The surface that the binder covers on RsfS, a ribosomal silencing factor from Bacteroidota, consists of a face of β-strands, the loops around it and a helical stretch, with aromatic and aliphatic side chains lying among charged ones. The binder is a helical miniprotein of 65 residues, and its variants are each ranked against the current lead. All structures and binding changes described here are computational predictions rather than observations.

Target sequence: MNSHTKVQQRELTTEALNELIIESIQDIKGKNIIKLDMRKLDDAPTDYFIICEGDSNTQVKAIADHIQKRLKREADTFASHVEGDRNALWVCIDYFTTVAHVFHKERRSFYELESLWSDAQVTEYKSL

Starting binder sequence: SKLDEAKEELKELIERLIEKFKGKKFAKKILERLLEGVKEKSDQMGFDDVETVLNMAALIVRKRN

In silico complex, binder last:
Amino acid sequence: MNSHTKVQQRELTTEALNELIIESIQDIKGKNIIKLDMRKLDDAPTDYFIICEGDSNTQVKAIADHIQKRLKREADTFASHVEGDRNALWVCIDYFTTVAHVFHKERRSFYELESLWSDAQVTEYKSL
Amino acid sequence: SKLDEAKEELKELIERLIEKFKGKKFAKKILERLLEGVKEKSDQMGFDDVETVLNMAALIVRKRN
Repeated sequence: MNSHTKVQQRELTTEALNELIIESIQDIKGKNIIKLDMRKLDDAPTDYFIICEGDSNTQVKAIADHIQKRLKREADTFASHVEGDRNALWVCIDYFTTVAHVFHKERRSFYELESLWSDAQVTEYKSL
Repeated sequence: SKLDEAKEELKELIERLIEKFKGKKFAKKILERLLEGVKEKSDQMGFDDVETVLNMAALIVRKRN
């Protein structure tokens, strides 16, 4: 590939990235889907968290895998880092401006992650 | 036990990160909640939970890409 090839975009806006992540979670019936907008928090590790849960380790892994598959296939976008995918109790998928958190339902309240970001703007999405 | 040792090491690490990042309000706040969670729910934690919390702490203190 020529290093002088003009990049026309196809880089998702963060908004489009977030919507694709959310849609991917919904595809696998992920539950309790929220987005935290942390852009006004000085020390936040990223701009957005998207948090959801699955009912079983199998569903958590399926959700996490599906997010990655859809973003790769439809947006040529790859996670820079994935954590926790082996045990599927809490999977973190890092997309630079957004980190997706896929929890087993029994672990989500264990860490109370979303309550720590009470200063963030919260959007809730339907699971279906 | 090795699990108990891992839990103590995790708590000590988070405590050191809290001190190191005390000037970063957001990171400090999250690290303090992680530490509280580990302390409060220690009996429910296995090695997988220790790994997950450790990886989250690492995420919280990384610079943005």

The first step, A27K, replaces an alanine in binder helix 2 that only grazes the target's Asp43. Upon this mutation, the complex is predicted to form about as readily. Lysine rests against Asp43 but makes no salt bridge, which may explain the lack of benefit. The starting design remains the lead.

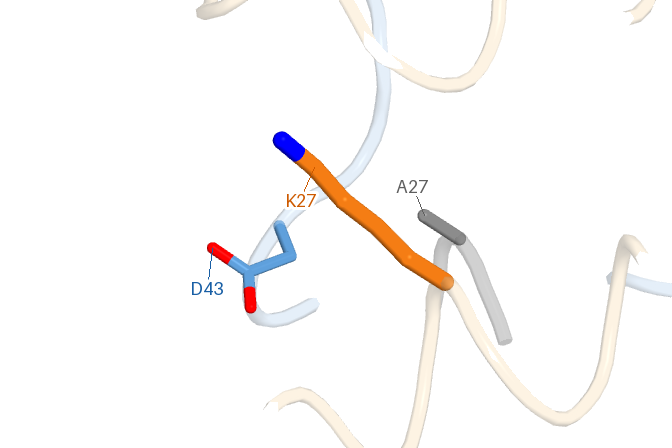
A27K beside target Asp43, with the old side chain in gray, the new one in orange and target residues in blue. Throughout, dashed lines are the polar contacts of just the one model drawn; the text follows the consensus of the predictions, so the two can differ.

D48G removes a helix 3 side chain that lies against target Asn87. Introduce it, and the model gives no real shift in binding. Glycine hydrogen-bonds to Asn87 through its backbone, perhaps trading one modest contact for another, and is not retained.

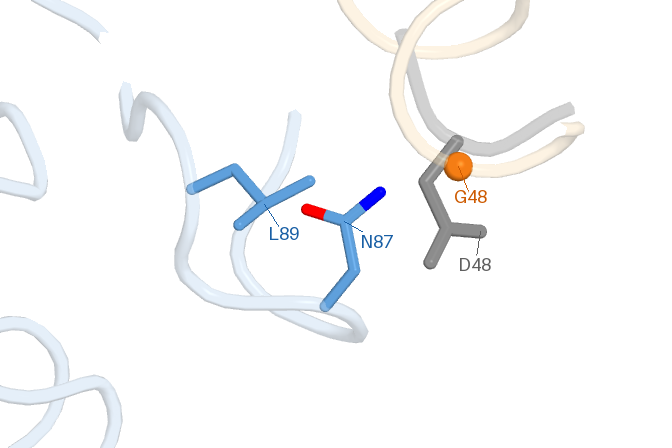
D48G with target Asn87 and Leu89.

F26L+R33Y alters two helix 2 residues. Phe26 contacts the target's Met38, Leu41, Asp43, Ala44, Pro45 and Trp117, while Arg33 forms a salt bridge to Glu112, hydrogen-bonds to Ser115 and touches Leu116. Introducing the pair decreases predicted affinity, and it is dropped. The variant cannot be placed reliably on the target, so the loss of aromatic bulk or charge is only a possible cause.

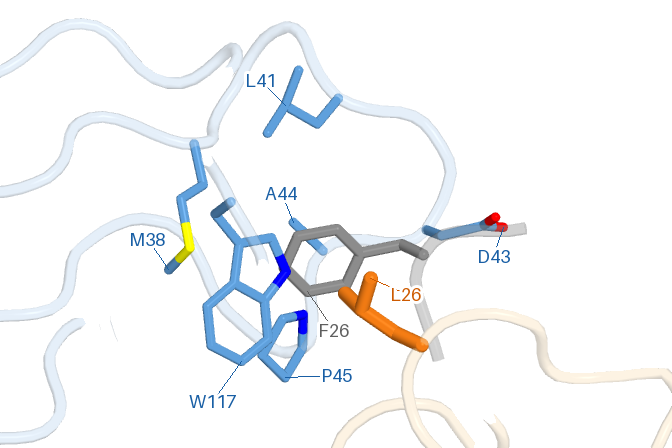
F26L among target Met38, Leu41, Pro45 and Trp117.

I30T+R33L changes the same arginine together with binder Ile30, which sits against target Leu116 and Trp117. This variant is predicted to bind less tightly than the current lead. Its placement is also uncertain, though threonine offers less nonpolar surface and leucine cannot reproduce arginine's polar bonds.

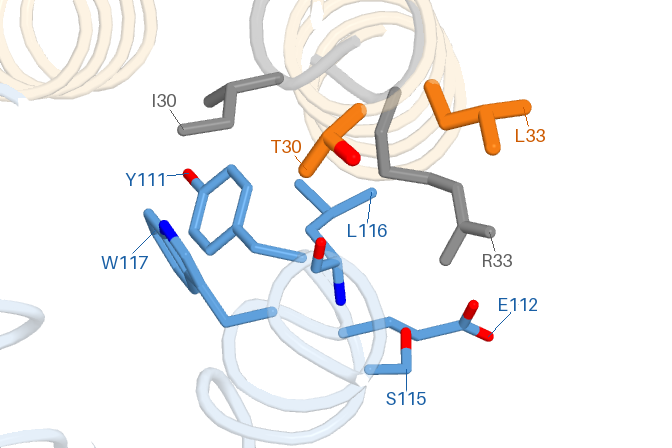
I30T+R33L laid onto the earlier design's pose, near target Glu112, Ser115, Leu116 and Trp117.

F26M exchanges only the binder ring lying between the target's Met38–Pro45 loop and Trp117. In the model it probably makes no difference to binding, and Phe26 stays. Methionine contacts just Leu41 and Ala44, with a backbone hydrogen bond to Asp43. That bond and a new contact between binder Leu34 and target Tyr111 may offset the lost packing.

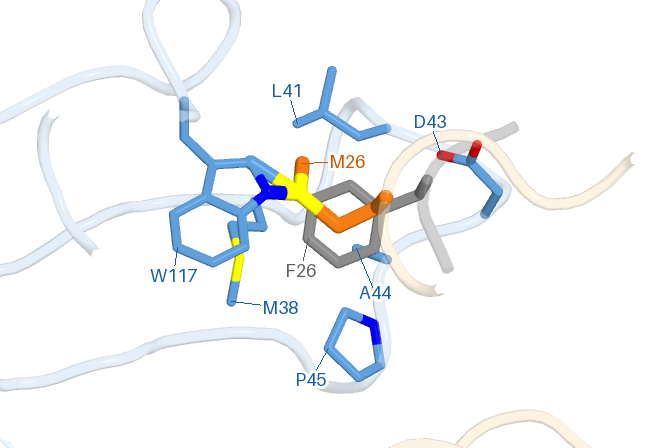
F26M near target Leu41, Asp43, Ala44 and Trp117.

L59F enlarges a helix 3 residue that touches Val99 on the target's strands. Upon this mutation, the modelled complex forms far more readily. The ring reaches target His81, Glu83, Cys92 and Asp94, suggesting that a broad, flat side chain covers this face better than leucine does. The variant becomes the current lead.

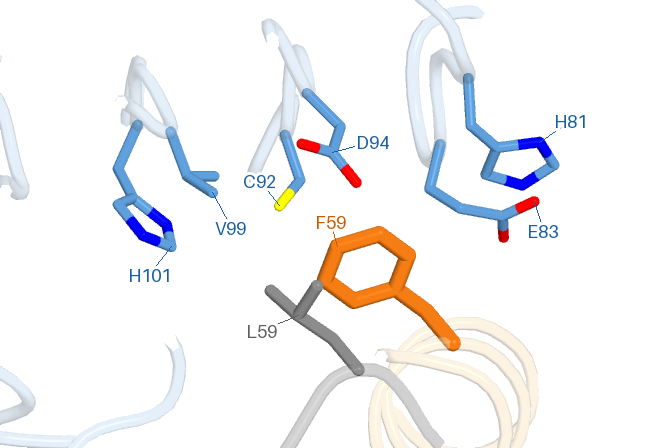
L59F over target His81, Glu83, Cys92, Asp94 and Val99.

In I30M+V53I, the binder residues replaced contact target Trp117 and Tyr111, respectively. Introduce both, and the result is a decline in predicted binding. Met30 shifts to Leu116 and Ile53 keeps Tyr111, while the binder's Arg33 and Asn65 each lose a hydrogen bond to the target backbone. These losses may matter, but neither mutation can be singled out.

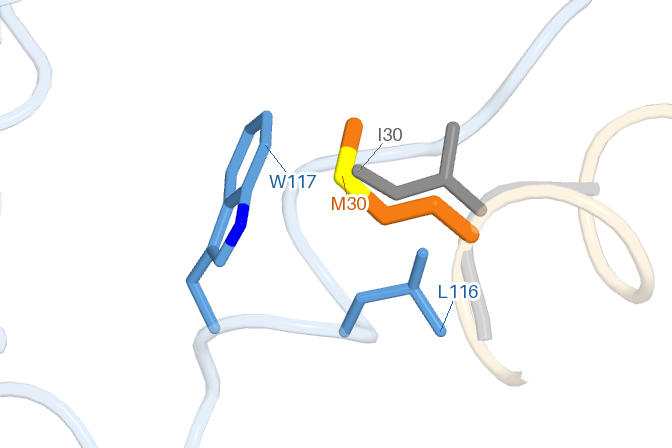
I30M beside target Leu116 and Trp117.

N65I replaces the binder's terminal asparagine, which hydrogen-bonds to the backbone of target Ala44. Introducing it greatly decreases computed affinity. Isoleucine leans on target Pro45, but its side chain cannot form the hydrogen bond, and the packing is apparently poor compensation.

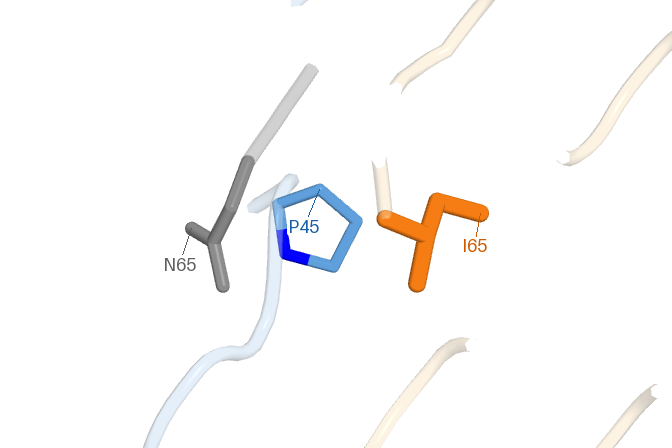
N65I near target Pro45, with the old binder laid onto the new pose.

I30V+N55S shortens two binder side chains, one against target Trp117 and the other, in helix 3, against Glu83. The variant is expected to bind less tightly than the current lead. Val30 still reaches Trp117, but Ser55 hardly meets Glu83, and the binder's Arg33 and Asn65 again lose bonds to the target backbone. Sparser contact is a plausible cause.

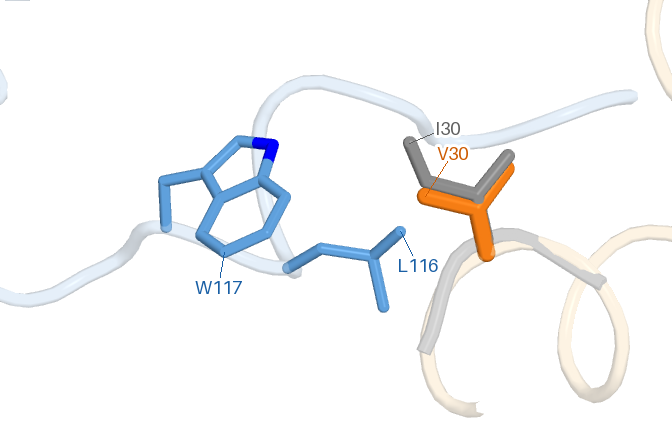
I30V with target Leu116 and Trp117.

I30H+R64K changes the isoleucine on target Trp117 and a helix 3 arginine that now only brushes target Pro45. According to the prediction, it probably impairs binding severely. His30 touches Leu116 and Trp117, Lys64 stays peripheral, and binder Phe26 loses target Ala44. A polar ring may suit this nonpolar patch poorly, although its effect is not isolated.

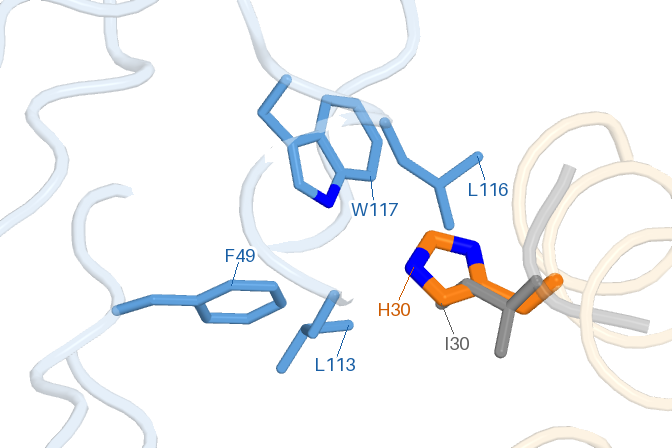
I30H among target Phe49, Leu113, Leu116 and Trp117.

N65R again replaces the binder asparagine bonded to target Ala44. Upon this mutation, the complex is predicted to form far less readily. Arginine merely skims target Pro45. As with isoleucine, the missing hydrogen bond is the likely cost, and the L59F variant remains the lead.

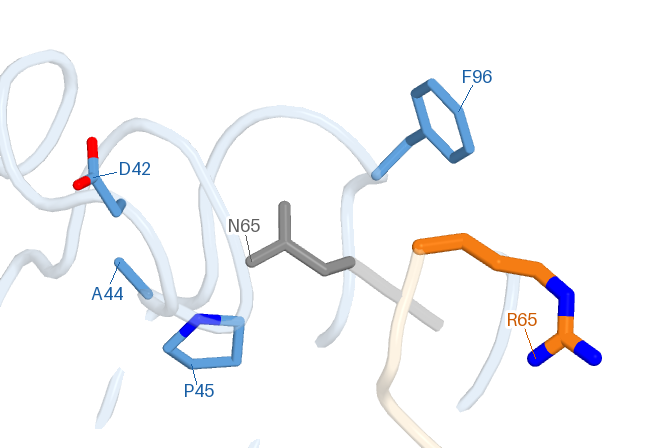
N65R near target Asp42, Ala44, Pro45 and Phe96.

I30F+N65F puts phenylalanine at the binder positions contacting target Trp117 and Ala44. Introduce the pair, and predicted binding improves. Phe30 reaches target Trp90 and Leu113, bridging strand and helix, whereas Phe65 has little contact with Pro45. The new packing at position 30 may outweigh the lost terminal bond, though neither mutation is tested alone. Both are carried forward.

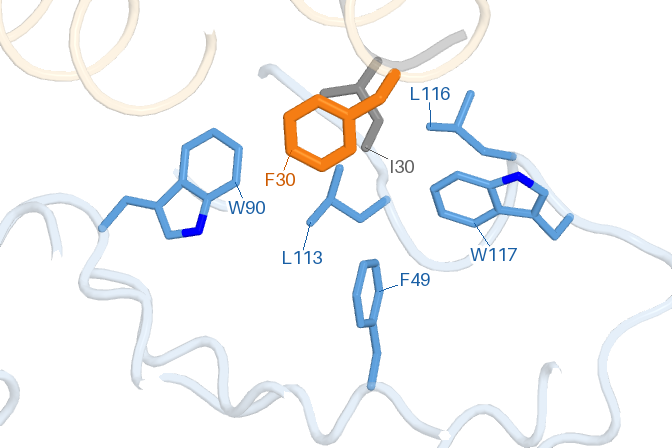
I30F among target Phe49, Trp90, Leu113 and Trp117.

E51V+V53W alters helix 3, where Glu51 forms a salt bridge to target Arg86 and Val53 meets target Tyr111. Introducing it decreases predicted affinity. Trp53 spans Phe110 and Tyr111, but Val51 only grazes Asn87. The lost charge pair, crowding by tryptophan or both could be responsible.

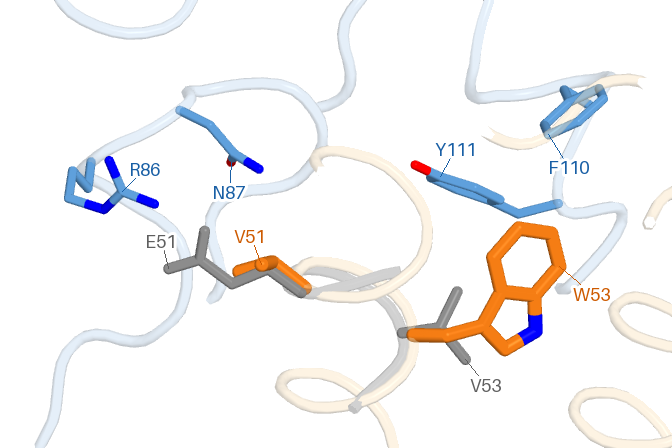
E51V+V53W with target Arg86, Asn87, Phe110 and Tyr111.

F30M+V53I replaces the binder ring on target Trp90 and Leu113, along with the valine on Tyr111. The modelled complex is less tight than that of the current lead. Ile53 keeps its partner, while Met30 contacts Trp117 instead, consistent with a benefit from the ring's reach toward Trp90.

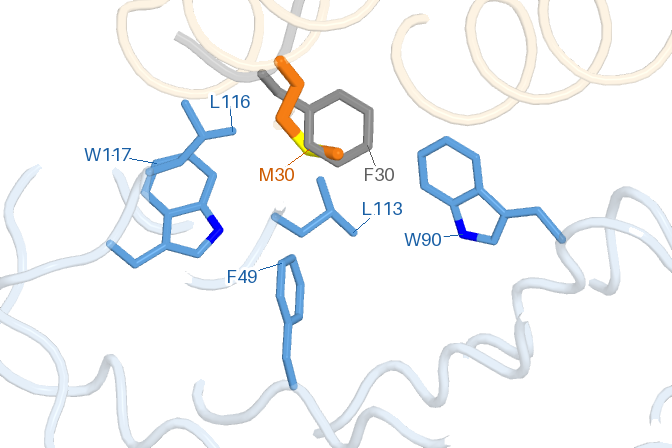
F30M near target Trp90, Leu113 and Trp117.

R33Y replaces a binder arginine that now bonds to the backbone of target Phe110 and Tyr111 and lies along Tyr111 and Leu116. On the computed evidence, it probably impairs binding greatly. Tyrosine still makes backbone bonds, to Tyr111 and Glu112, and packs in the same region, so the local contacts do not explain so large a drop. The lost positive charge near Glu112 may contribute.

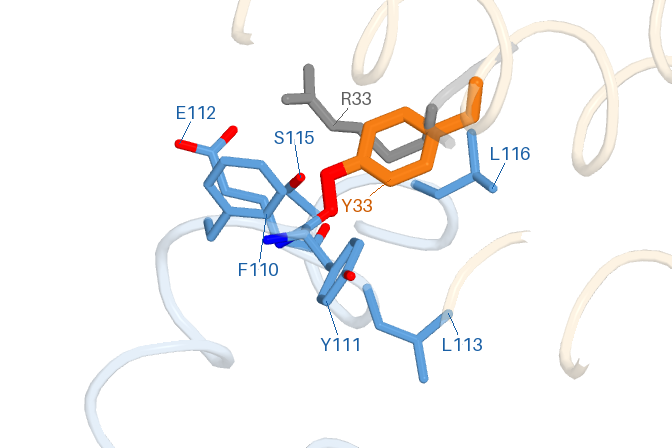
R33Y beside target Phe110, Tyr111, Glu112 and Leu116.

F26Y+F65V changes the binder's loosely engaged terminus and the ring contacting target Met38, Asp43, Ala44, Pro45, Phe49 and Trp117. Upon these mutations, the complex is predicted to form far less readily. Tyr26 gives up Met38, Pro45 and Phe49 for Leu41 and Asp42, and Val65 finds no stable partner. The hydroxyl may be unwelcome in this largely nonpolar pocket, though valine could share the cost.

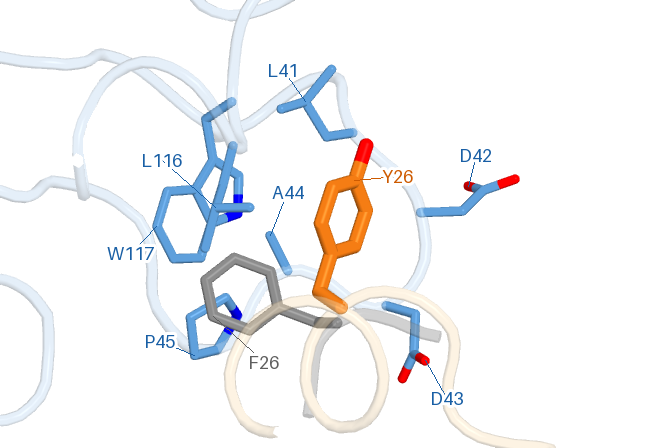
F26Y with target Leu41, Asp42, Asp43, Ala44 and Trp117.

G37T+R64N replaces a helix 2 glycine that scarcely reaches target Phe110 and Tyr111, and the binder arginine near target Pro45. Introduce both, and the model gives an improvement in binding. Thr37 rests against both aromatic rings, while Asn64 stays at the margin, near Asp43 and Pro45. Threonine plausibly fills a gap left by glycine, but the gain belongs to the pair, and both are kept.

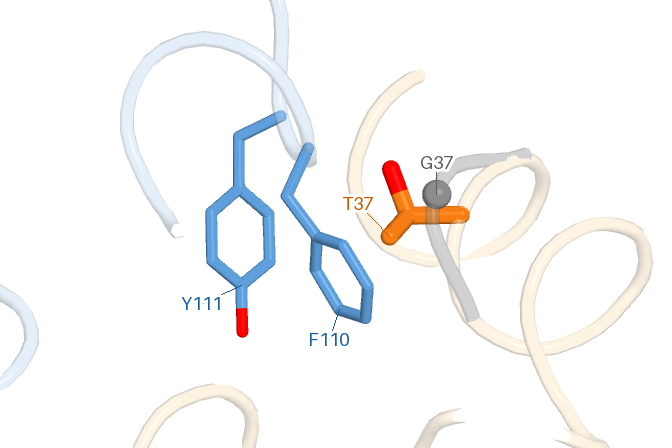
G37T against target Phe110 and Tyr111.

The best design overall is thus I30F+G37T+L59F+R64N+N65F, which has a confidently modelled interface and is predicted to bind far better than the start.

Its sequence is: SKLDEAKEELKELIERLIEKFKGKKFAKKFLERLLETVKEKSDQMGFDDVETVLNMAAFIVRKNF

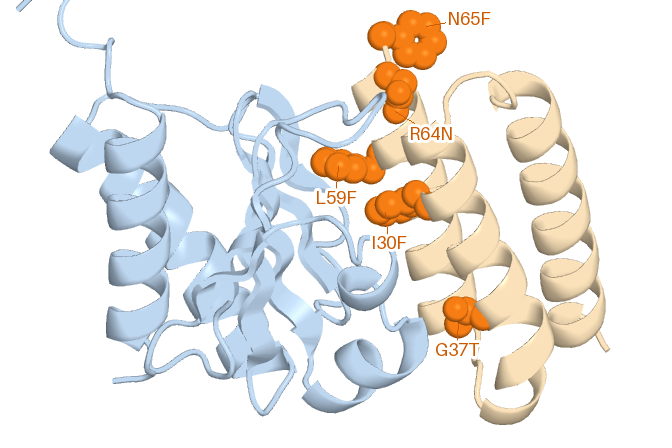
The final complex, with the target in pale blue, the binder in pale orange and side chains that differ from the start as orange spheres.

The predictions favor a binder with three phenylalanines at the interface: Phe26 between the target's Met38–Pro45 loop and Trp117, Phe30 against Trp90 and Leu113, and Phe59 across the strands around Cys92. Position 59 has the clearest evidence, and position 26 also tolerates methionine. Around these, they favor binder Arg33 beside target Tyr111 and Glu112, compact side chains such as Thr37 and Val53 against Tyr111, and possibly Glu51 paired with target Arg86.

They disfavor tyrosine at binder position 33 and, on the evidence of paired mutations only, polar or smaller residues at 30 and tyrosine or leucine at 26. Replacing Asn65 is also predicted to be costly unless a gain elsewhere offsets it, probably because its hydrogen bond to the target backbone is lost.